Designing a minibinder against a PIN domain protein

The target is a PIN domain protein from Bacteroidota, possibly one domain of a longer chain.

Target sequence: MKLRVYIDTSVVGGYFDEEFEDVTKLFFDRVFKKDFLVYFSEVSEAELSLAPDFVKDLKSKIPIDCYRFLELDDESRELAETYINEKVLGKASLDDAFHIAVATVNRLDVLVSWNFKHIVNYDKIKLFNSINLRLGYPLIEIRSPKEFVRYESND

The binder has 65 residues and two helices.

Starting binder: QSEEIEEILQRMLPIIYALMSAIINSADEDDDEEDDEEKRRIIAILFDLIFEIFKLMRELRRQRQ

Predicted structure:
Amino acid sequence: MKLRVYIDTSVVGGYFDEEFEDVTKLFFDRVFKKDFLVYFSEVSEAELSLAPDFVKDLKSKIPIDCYRFLELDDESRELAETYINEKVLGKASLDDAFHIAVATVNRLDVLVSWNFKHIVNYDKIKLFNSINLRLGYPLIEIRSPKEFVRYESND
Amino acid sequence: QSEEIEEILQRMLPIIYALMSAIINSADEDDDEEDDEEKRRIIAILFDLIFEIFKLMRELRRQRQ
């Protein structure tokens, strides 16, 4: 059973970012080998539609049989609204709330992101998961690509 | 056509996100009960607008397929 991995737009952009590209390329090597299922959402697609062509080209190289697309449904909307109203994100952007809500509602195994300020942040993860637990959702696992690559290299 | 309309809607989303983020961040600084409630109403309206934009873009894609 393949791991179900949600990625936000920062992971795609990290492939071309000098600070993150070495680790991000290792992550995408696993994607190209079809080691796990990669999930995008309407939120990530809308963000990527405005990205440079070379970023969109990377996404198009993902093997179709491991690529998955999630709609932003009413349940995800309600959860994202709860995150925002309870000020979990503080000064975070609204799309961060949508990414986490979509991954949570769809019960994905892990959300992977380079957004250390608002997503891959110990205090934020604890707050998101306190809401998730209260509302009867599974806790969401959140990792940077660096943490994820080390995890998947250990059988 | 519908592809051009969808592109316009996609360009609107980051503008609306930025506006909502600015309102959310200012709410943390001003904690007047009436101001806070008004900001929550504005946030709810913008939140609904974002979801209507996603629904419209989805419908435009379906009409092309």
């Amino acid at each position: 059973m393949k791991l179900r991995v949600y990625i936000d737009t920062s992971v795609v952009g990290g492939y071309f970012d000098e600070e993150f590209e070495d680790v991000t390329k290792l992550f995408f090597d696993r994607v190209f080998k079809k080691d796990f299922l990669v999930y995008f959402s309407e939120v990530s697609e809308a963000e990527l539609s405005l990205a440079p062509d070379f970023v969109k080209d990377l996404k198009s190289k993902i093997p179709i049989d491991c690529y998955r697309f999630l709609e932003l449904d009413d349940e995800s909307r309600e959860l994202a609204e709860t995150y925002i109203n309870e000020k979990v994100l503080g000064k975070a952007s609204l799309d961060d709330a949508f990414h986490i809500a979509v991954a949570t509602v769809n019960r994905l195994d892990v959300l992977v992101s380079w957004n250390f300020k608002h997503i891959v942040n110990y205090d934020k993860i604890k707050l998101f998961n306190s809401i998730n637990l209260r509302l009867g959702y599974p806790l969401i696992e959140i990792r940077s690509p660096k943490e994820f690559v080390r995890y998947e290299s250990n059988d | 056509q519908s592809e051009e309309i969808e592109e316009i809607l996609q360009r609107m989303l980051p503008i609306i996100y930025a506006l909502m983020s600015a309102i959310i961040n200012s709410a943390d600084e001003d904690d007047d009960e009436e101001d806070d409630e008004e900001k929550r109403r504005i946030i709810a309206i913008l939140f609904d607008l974002i979801f209507e934009i996603f629904k419209l873009m989805r419908e435009l894609r379906r009409q092309r397929q």

The target's site spans helical residues from Glu42 to Leu50, Asp74 to Glu81 and Leu94 to Phe98, with loops around Leu72 and Lys91. All structures and outcomes here are computed, and real binding may differ. Every mutation is in the binder, and each candidate is compared with its parent, the best design so far.

Candidate 1. Problem: What do Gln10Glu in helix 1 and Phe47Trp in helix 2 do to the starting design? Solution: Predicted binding is essentially unchanged, and the parent stays. The model cannot place either binder reliably, so the added charge and larger ring cannot be judged from contacts.

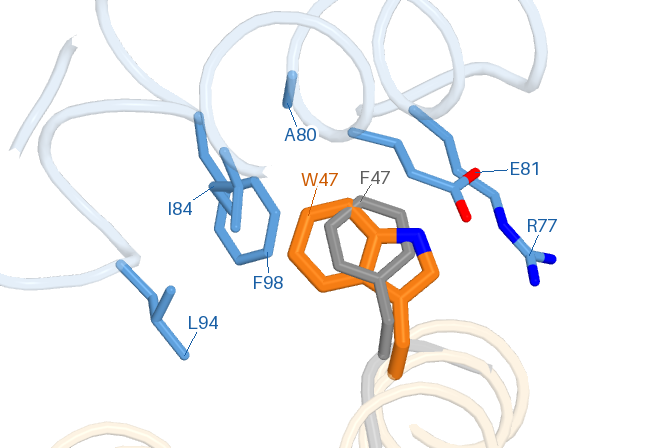
Phe47Trp near target Arg77, Glu81 and Phe98, with the old side chain gray, the new one orange and target residues blue. The close-ups each come from a single predicted structure, whose polar contacts are dashed; some don't hold up in repeat predictions, and the text doesn't count them.

Candidate 2. Problem: How do Pro14Ile and Ser21Ile in helix 1 fare with Lys55His in helix 2? Solution: The candidate scores below the parent and is dropped. Its placement is also uncertain, so contacts offer no explanation.

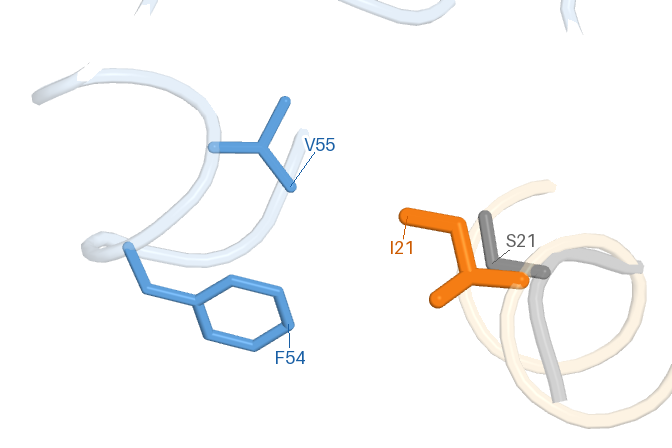
Ser21Ile with target Phe54 and Val55, the old binder overlaid on the new pose.

Candidate 3. Problem: What happens with Phe47Ile alone? Solution: Predicted binding is improved, and this becomes the parent. The binder now has a definite position, with Ile47 against target Arg77, Glu81 and Ile84. A compact, branched side chain probably fits along these residues more easily than a phenylalanine or tryptophan ring.

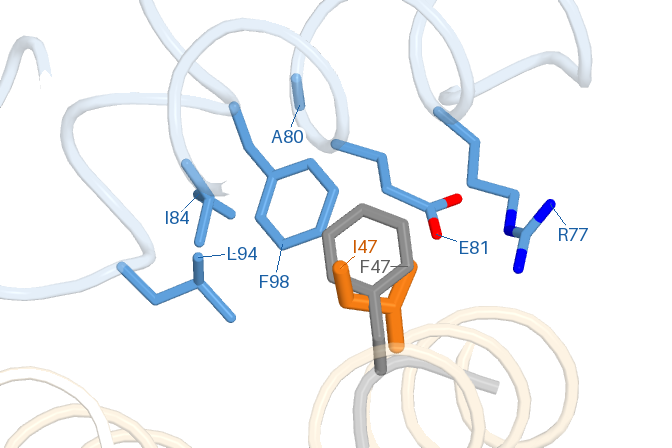
Phe47Ile among target Arg77, Glu81, Ile84 and Leu94.

Candidate 4. Problem: What follows from Tyr17Ala in helix 1 and Phe54Leu in helix 2? Solution: Predicted binding is greatly reduced, so the parent stays. Tyr17 had rested on target Asp95 and Phe98, and Phe54 on target Glu42, Val43 and Leu72. With both rings gone, the model no longer settles on a pose. Alanine removes far more surface than leucine does, making it the likelier cause, though neither mutation is isolated.

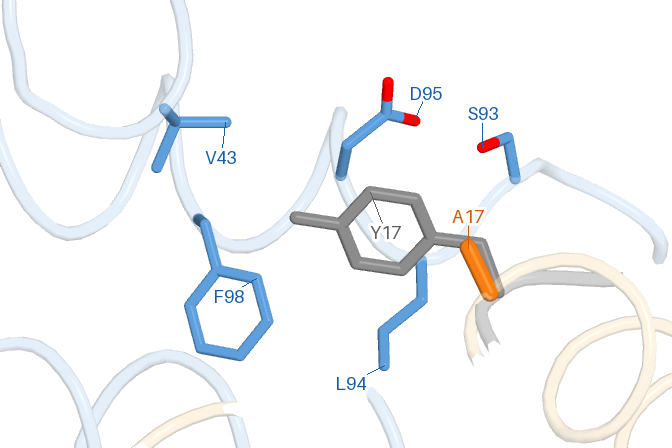
Tyr17Ala near target Val43, Asp95 and Phe98, the candidate overlaid on the parent's pose.

Candidate 5. Problem: What is the effect of Gln10Asn and Asn25Lys, both in helix 1? Solution: By the model, this candidate is less likely to bind, and it is set aside. In the parent, Gln10 hydrogen-bonds to target Ser49 and Asn25 lies against target Lys91, whereas the candidate has no dependable pose. The shorter Asn10 may not reach its partner, and Lys25 may repel the target's lysine.

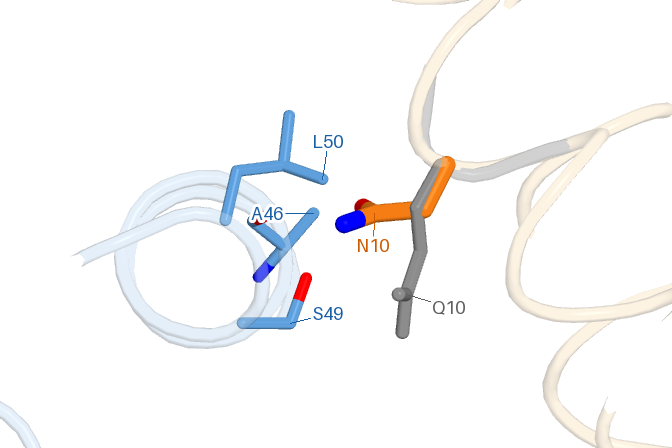
Gln10Asn near target Ala46, Ser49 and Leu50, the candidate overlaid on the parent's pose.

Candidate 6. Problem: How does helix 1 respond to Tyr17Phe and Ile24Leu? Solution: The pair scores above the parent and is carried forward. Phe17 keeps the tyrosine's contact with target Asp95 but trades Phe98 for Val43 and Ala46, nonpolar neighbours that may suit a ring without a hydroxyl. Position 24 goes from grazing target Ile84 and Gly90 to grazing Ala92 and Leu94. Binder Gln10 and Asn25 gain hydrogen bonds to the target backbone at Glu45 and Lys91, while Gln10's bond to Ser49 goes. The credit cannot be divided between the mutations.

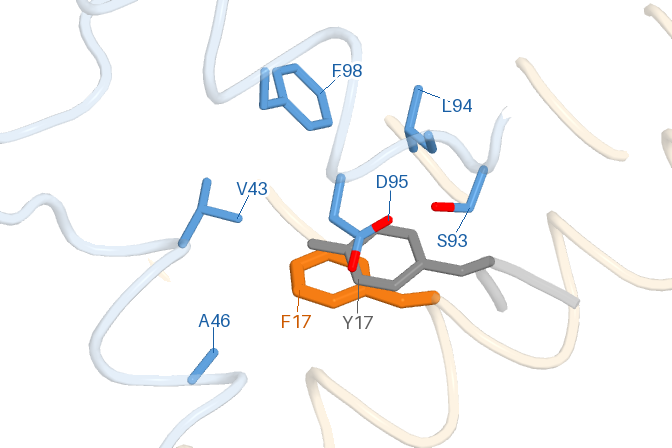
Tyr17Phe among target Val43, Ala46, Asp95 and Phe98.

Candidate 7. Problem: What comes of Pro14Ile in helix 1 with Ile47Tyr and Asp48Arg in helix 2? Solution: Predicted binding falls sharply, and the parent is kept. Pro14 had sat on target Ala46 and Leu50, Ile47 had touched target Arg77, Glu81 and Phe98, and Asp48 had formed a salt bridge with that arginine. The pose now becomes uncertain. Both a ring at 47 and a positive charge facing Arg77 are plausible causes.

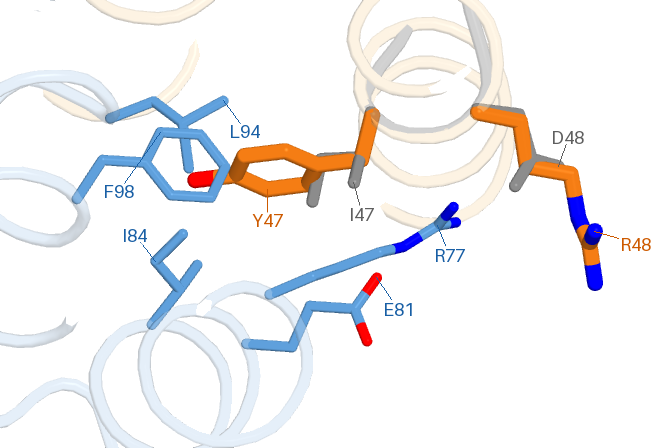
Ile47Tyr and Asp48Arg near target Arg77, Glu81 and Phe98, the candidate overlaid on the parent's pose.

Candidate 8. Problem: What does Leu13Phe in helix 1 do? Solution: It scores below the parent and is not kept. Like the leucine, the ring touches only target Ala46. Binder Arg61 gains a salt bridge to target Glu45, but the backbone hydrogen bonds made by Gln10 and Asn25 disappear, as does Phe17's contact with target Val43. In this pose, the extra bulk seems to disturb helix 1 without finding new partners.

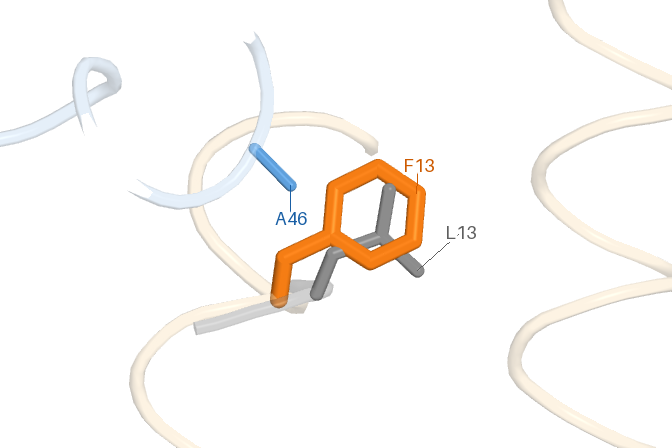
Leu13Phe beside target Ala46.

Candidate 9. Problem: How do Leu24Phe in helix 1 and Asp48Asn in helix 2 compare with the parent? Solution: Predicted binding is reduced, and both are discarded. Phe24 makes fuller contact than the leucine did, lying against target Ile84, Lys87 and Leu94. However, Asn48 offers target Arg77 only a hydrogen bond in place of the salt bridge. Losing that charge pairing may outweigh the added packing, although the ring could also be at fault.

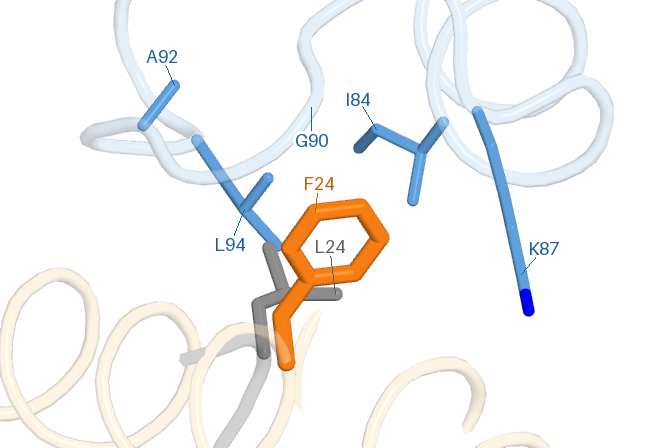
Leu24Phe among target Ile84, Lys87 and Leu94.

Candidate 10. Problem: What about Leu13Met, a more flexible side chain in helix 1? Solution: The model rates this candidate less likely to bind, so the parent stands. Met13 keeps leucine's contact with target Ala46. Binder Arg11 gains contact with target Leu50, while Phe17 loses Ala46. These small exchanges do not clearly explain the drop.

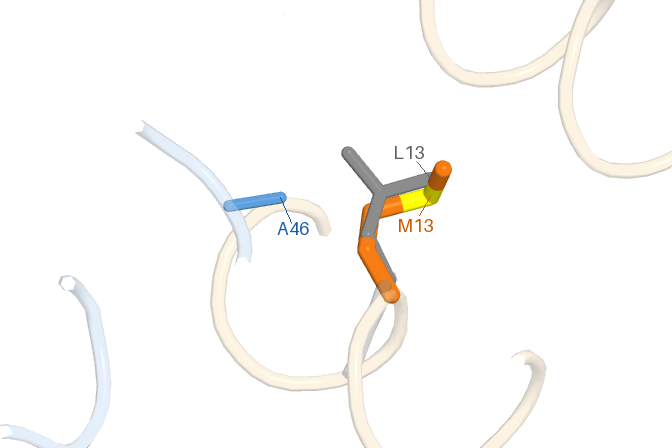
Leu13Met beside target Ala46.

Candidate 11. Problem: What do Asp36Glu, Phe54Leu and Met57Arg do together in helix 2? Solution: Predicted binding is improved, and all three pass into the new parent. Neither Asp36 nor Met57 had a lasting partner, but Glu36 forms a salt bridge with target Lys87 and Arg57 with target Glu45. Binder Arg61 also switches from target Glu42 to Glu45. Leu54 keeps the ring's contacts with target Glu42 and Leu72, which supports suspecting Tyr17Ala in candidate 4. The new charge pairs probably help, though none is tested alone.

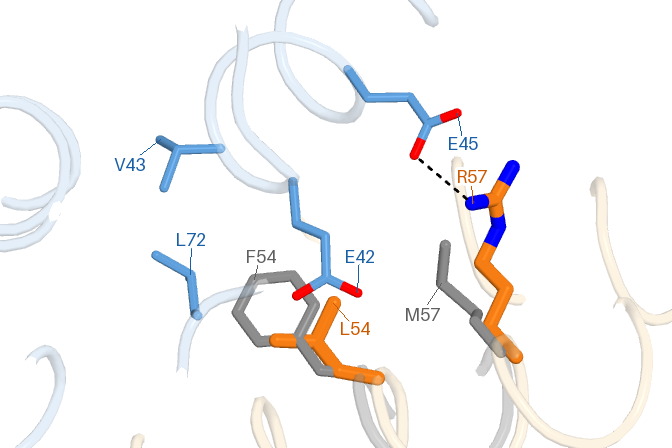
Phe54Leu and Met57Arg near target Glu42, Glu45 and Leu72.

Candidate 12. Problem: What is the result of Ser21Met in helix 1? Solution: The candidate scores far below the parent and is dropped. Ser21 had hydrogen-bonded to the backbone of target Leu94, whereas Met21 leans on target Ser93. In this pose, the longer side chain apparently gains too little packing to replace that bond.

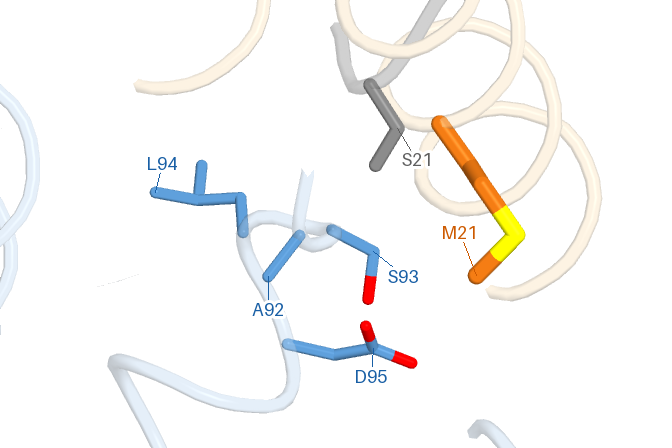
Ser21Met near target Ser93, Leu94 and Asp95.

Candidate 13. Problem: How does Leu24Met in helix 1 fare with Ala44Glu and Arg57Phe in helix 2? Solution: Predicted binding is much reduced, leaving the parent in place. Position 24 still touches target Leu94, and position 44 still only brushes target Arg77. The clearest change is at 57, where phenylalanine loses the salt bridge to target Glu45 and finds no stable partner. Binder Gln10 also stops packing against that glutamate. The lost charge is the leading suspect.

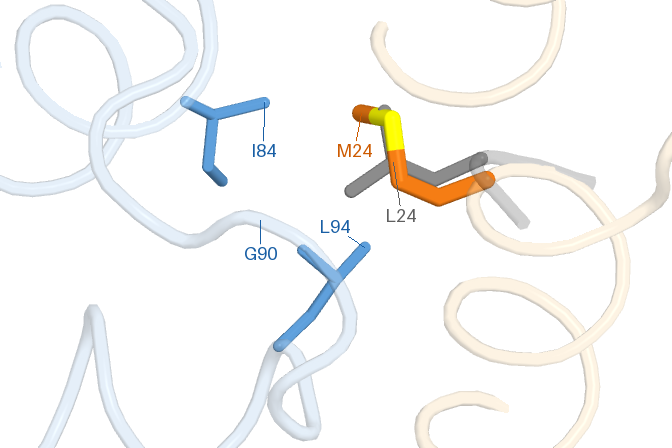
Leu24Met near target Ile84, Gly90 and Leu94.

Candidate 14. Problem: What follows from Asn25Ser in helix 1 and Asp48Lys in helix 2? Solution: This candidate is far less likely to bind, by the model, and is not kept. Asn25 had rested on target Lys91 and Asp48 had paired with target Arg77, but no reliable pose remains. Lys48 probably repels that arginine. Every replacement of Asp48 has accompanied a drop, though always alongside other mutations.

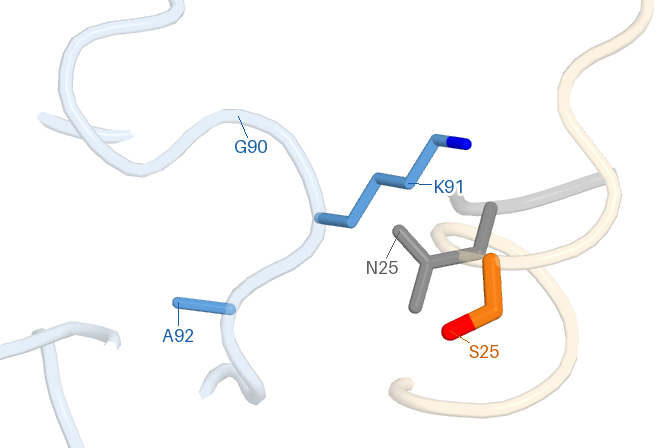
Asn25Ser near target Gly90, Lys91 and Ala92.

Candidate 15. Problem: What happens when Leu13Phe and Ser21Met are combined in helix 1? Solution: Predicted binding is greatly improved, and this becomes the parent. The binder shifts, so that Phe13 covers target Glu42, Glu45 and Ala46, where leucine reached only Ala46. Met21 gives up serine's hydrogen bond and lies against target Asp95. Binder Pro14 moves from target Leu50 to Ser49, Phe17 regains Ala46 and Leu24 reaches Lys91, while Gln10 lets go of Glu45. Each mutation alone scored below its parent, Leu13Phe in an earlier background. Together they seem to support a new seating that accommodates both larger side chains.

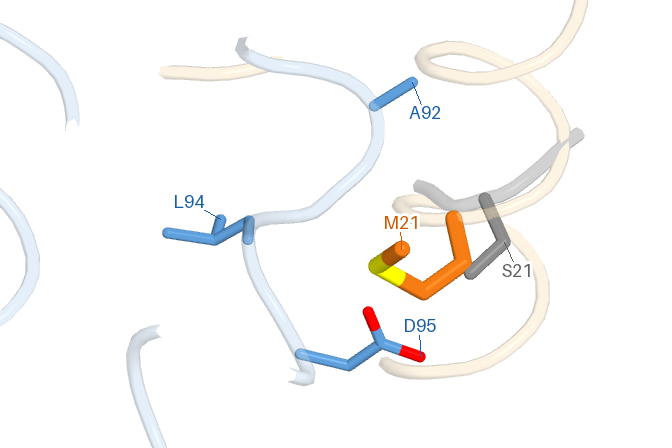
Ser21Met near target Ala92, Leu94 and Asp95, the old binder overlaid on the new pose.

Candidate 16. Problem: What does Arg58Ser in helix 2 do? Solution: It scores far below the parent and is discarded. Arg58 had formed salt bridges with target Glu42 and Glu71, lain along Glu71 and hydrogen-bonded to the backbone of Leu72. Ser58 merely grazes target Asp74. The binder shifts, and Phe13 loses target Glu45 and Ala46. Serine has neither the reach nor the charge of arginine, which appears to anchor the whole pose.

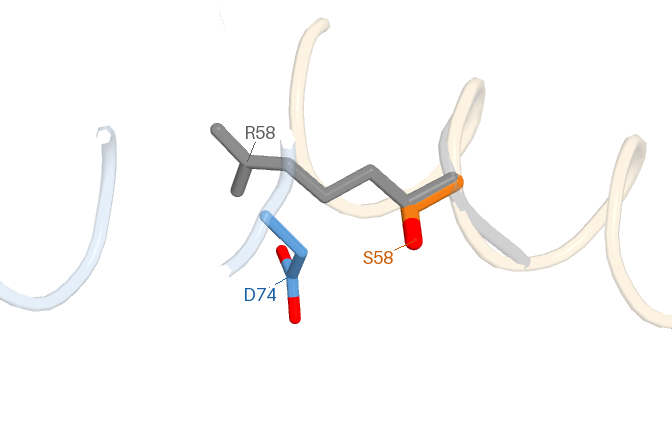
Arg58Ser near target Asp74, the old binder overlaid on the new pose.

The best design is candidate 15, which scores far above the start and has a confidently predicted interface. It carries Leu13Phe, Tyr17Phe, Ser21Met, Ile24Leu, Asp36Glu, Phe47Ile, Phe54Leu and Met57Arg.

Final binder: QSEEIEEILQRMFPIIFALMMAILNSADEDDDEEDEEEKRRIIAILIDLIFEILKLRRELRRQRQ

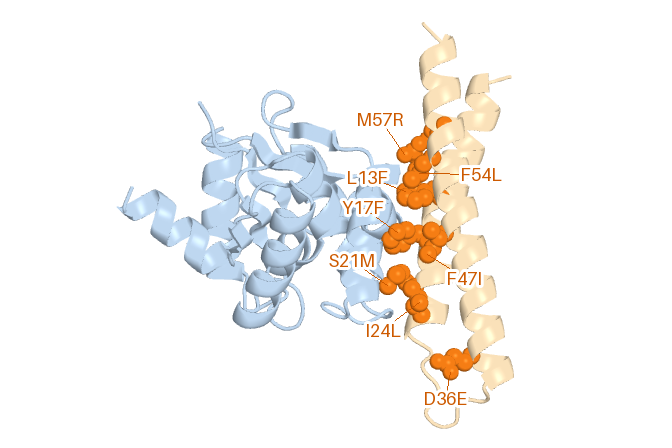
The final complex, with the target pale blue, the binder pale orange and side chains that differ from the start as orange spheres.

For this target, the predictions favor a nonpolar face on helix 1. Binder Phe13 and Pro14 cover the area around target Ala46, and Phe17 spans Ala46, Asp95 and Phe98. Binder Met20, Met21 and Leu24 lie along target Lys91, Leu94 and Asp95. Phe13 and Met21 are favored as a pair.

On helix 2, they favor a compact isoleucine at 47 against target Arg77 and Leu94, with Phe51 and Leu54 around target Leu72. Complementary charges flank this core. Binder Asp48 pairs with target Arg77, Lys55 with Asp74, Arg57 with Glu42 and Glu45, and Arg58 with Glu42 and Glu71.

The predictions argue most directly against cutting Arg58 back to serine, or introducing Phe13 or Met21 alone. Evidence from combined mutations also discourages a ring at 47, alanine at 17, a neutral or positive residue at 48, and loss of the charge at 57.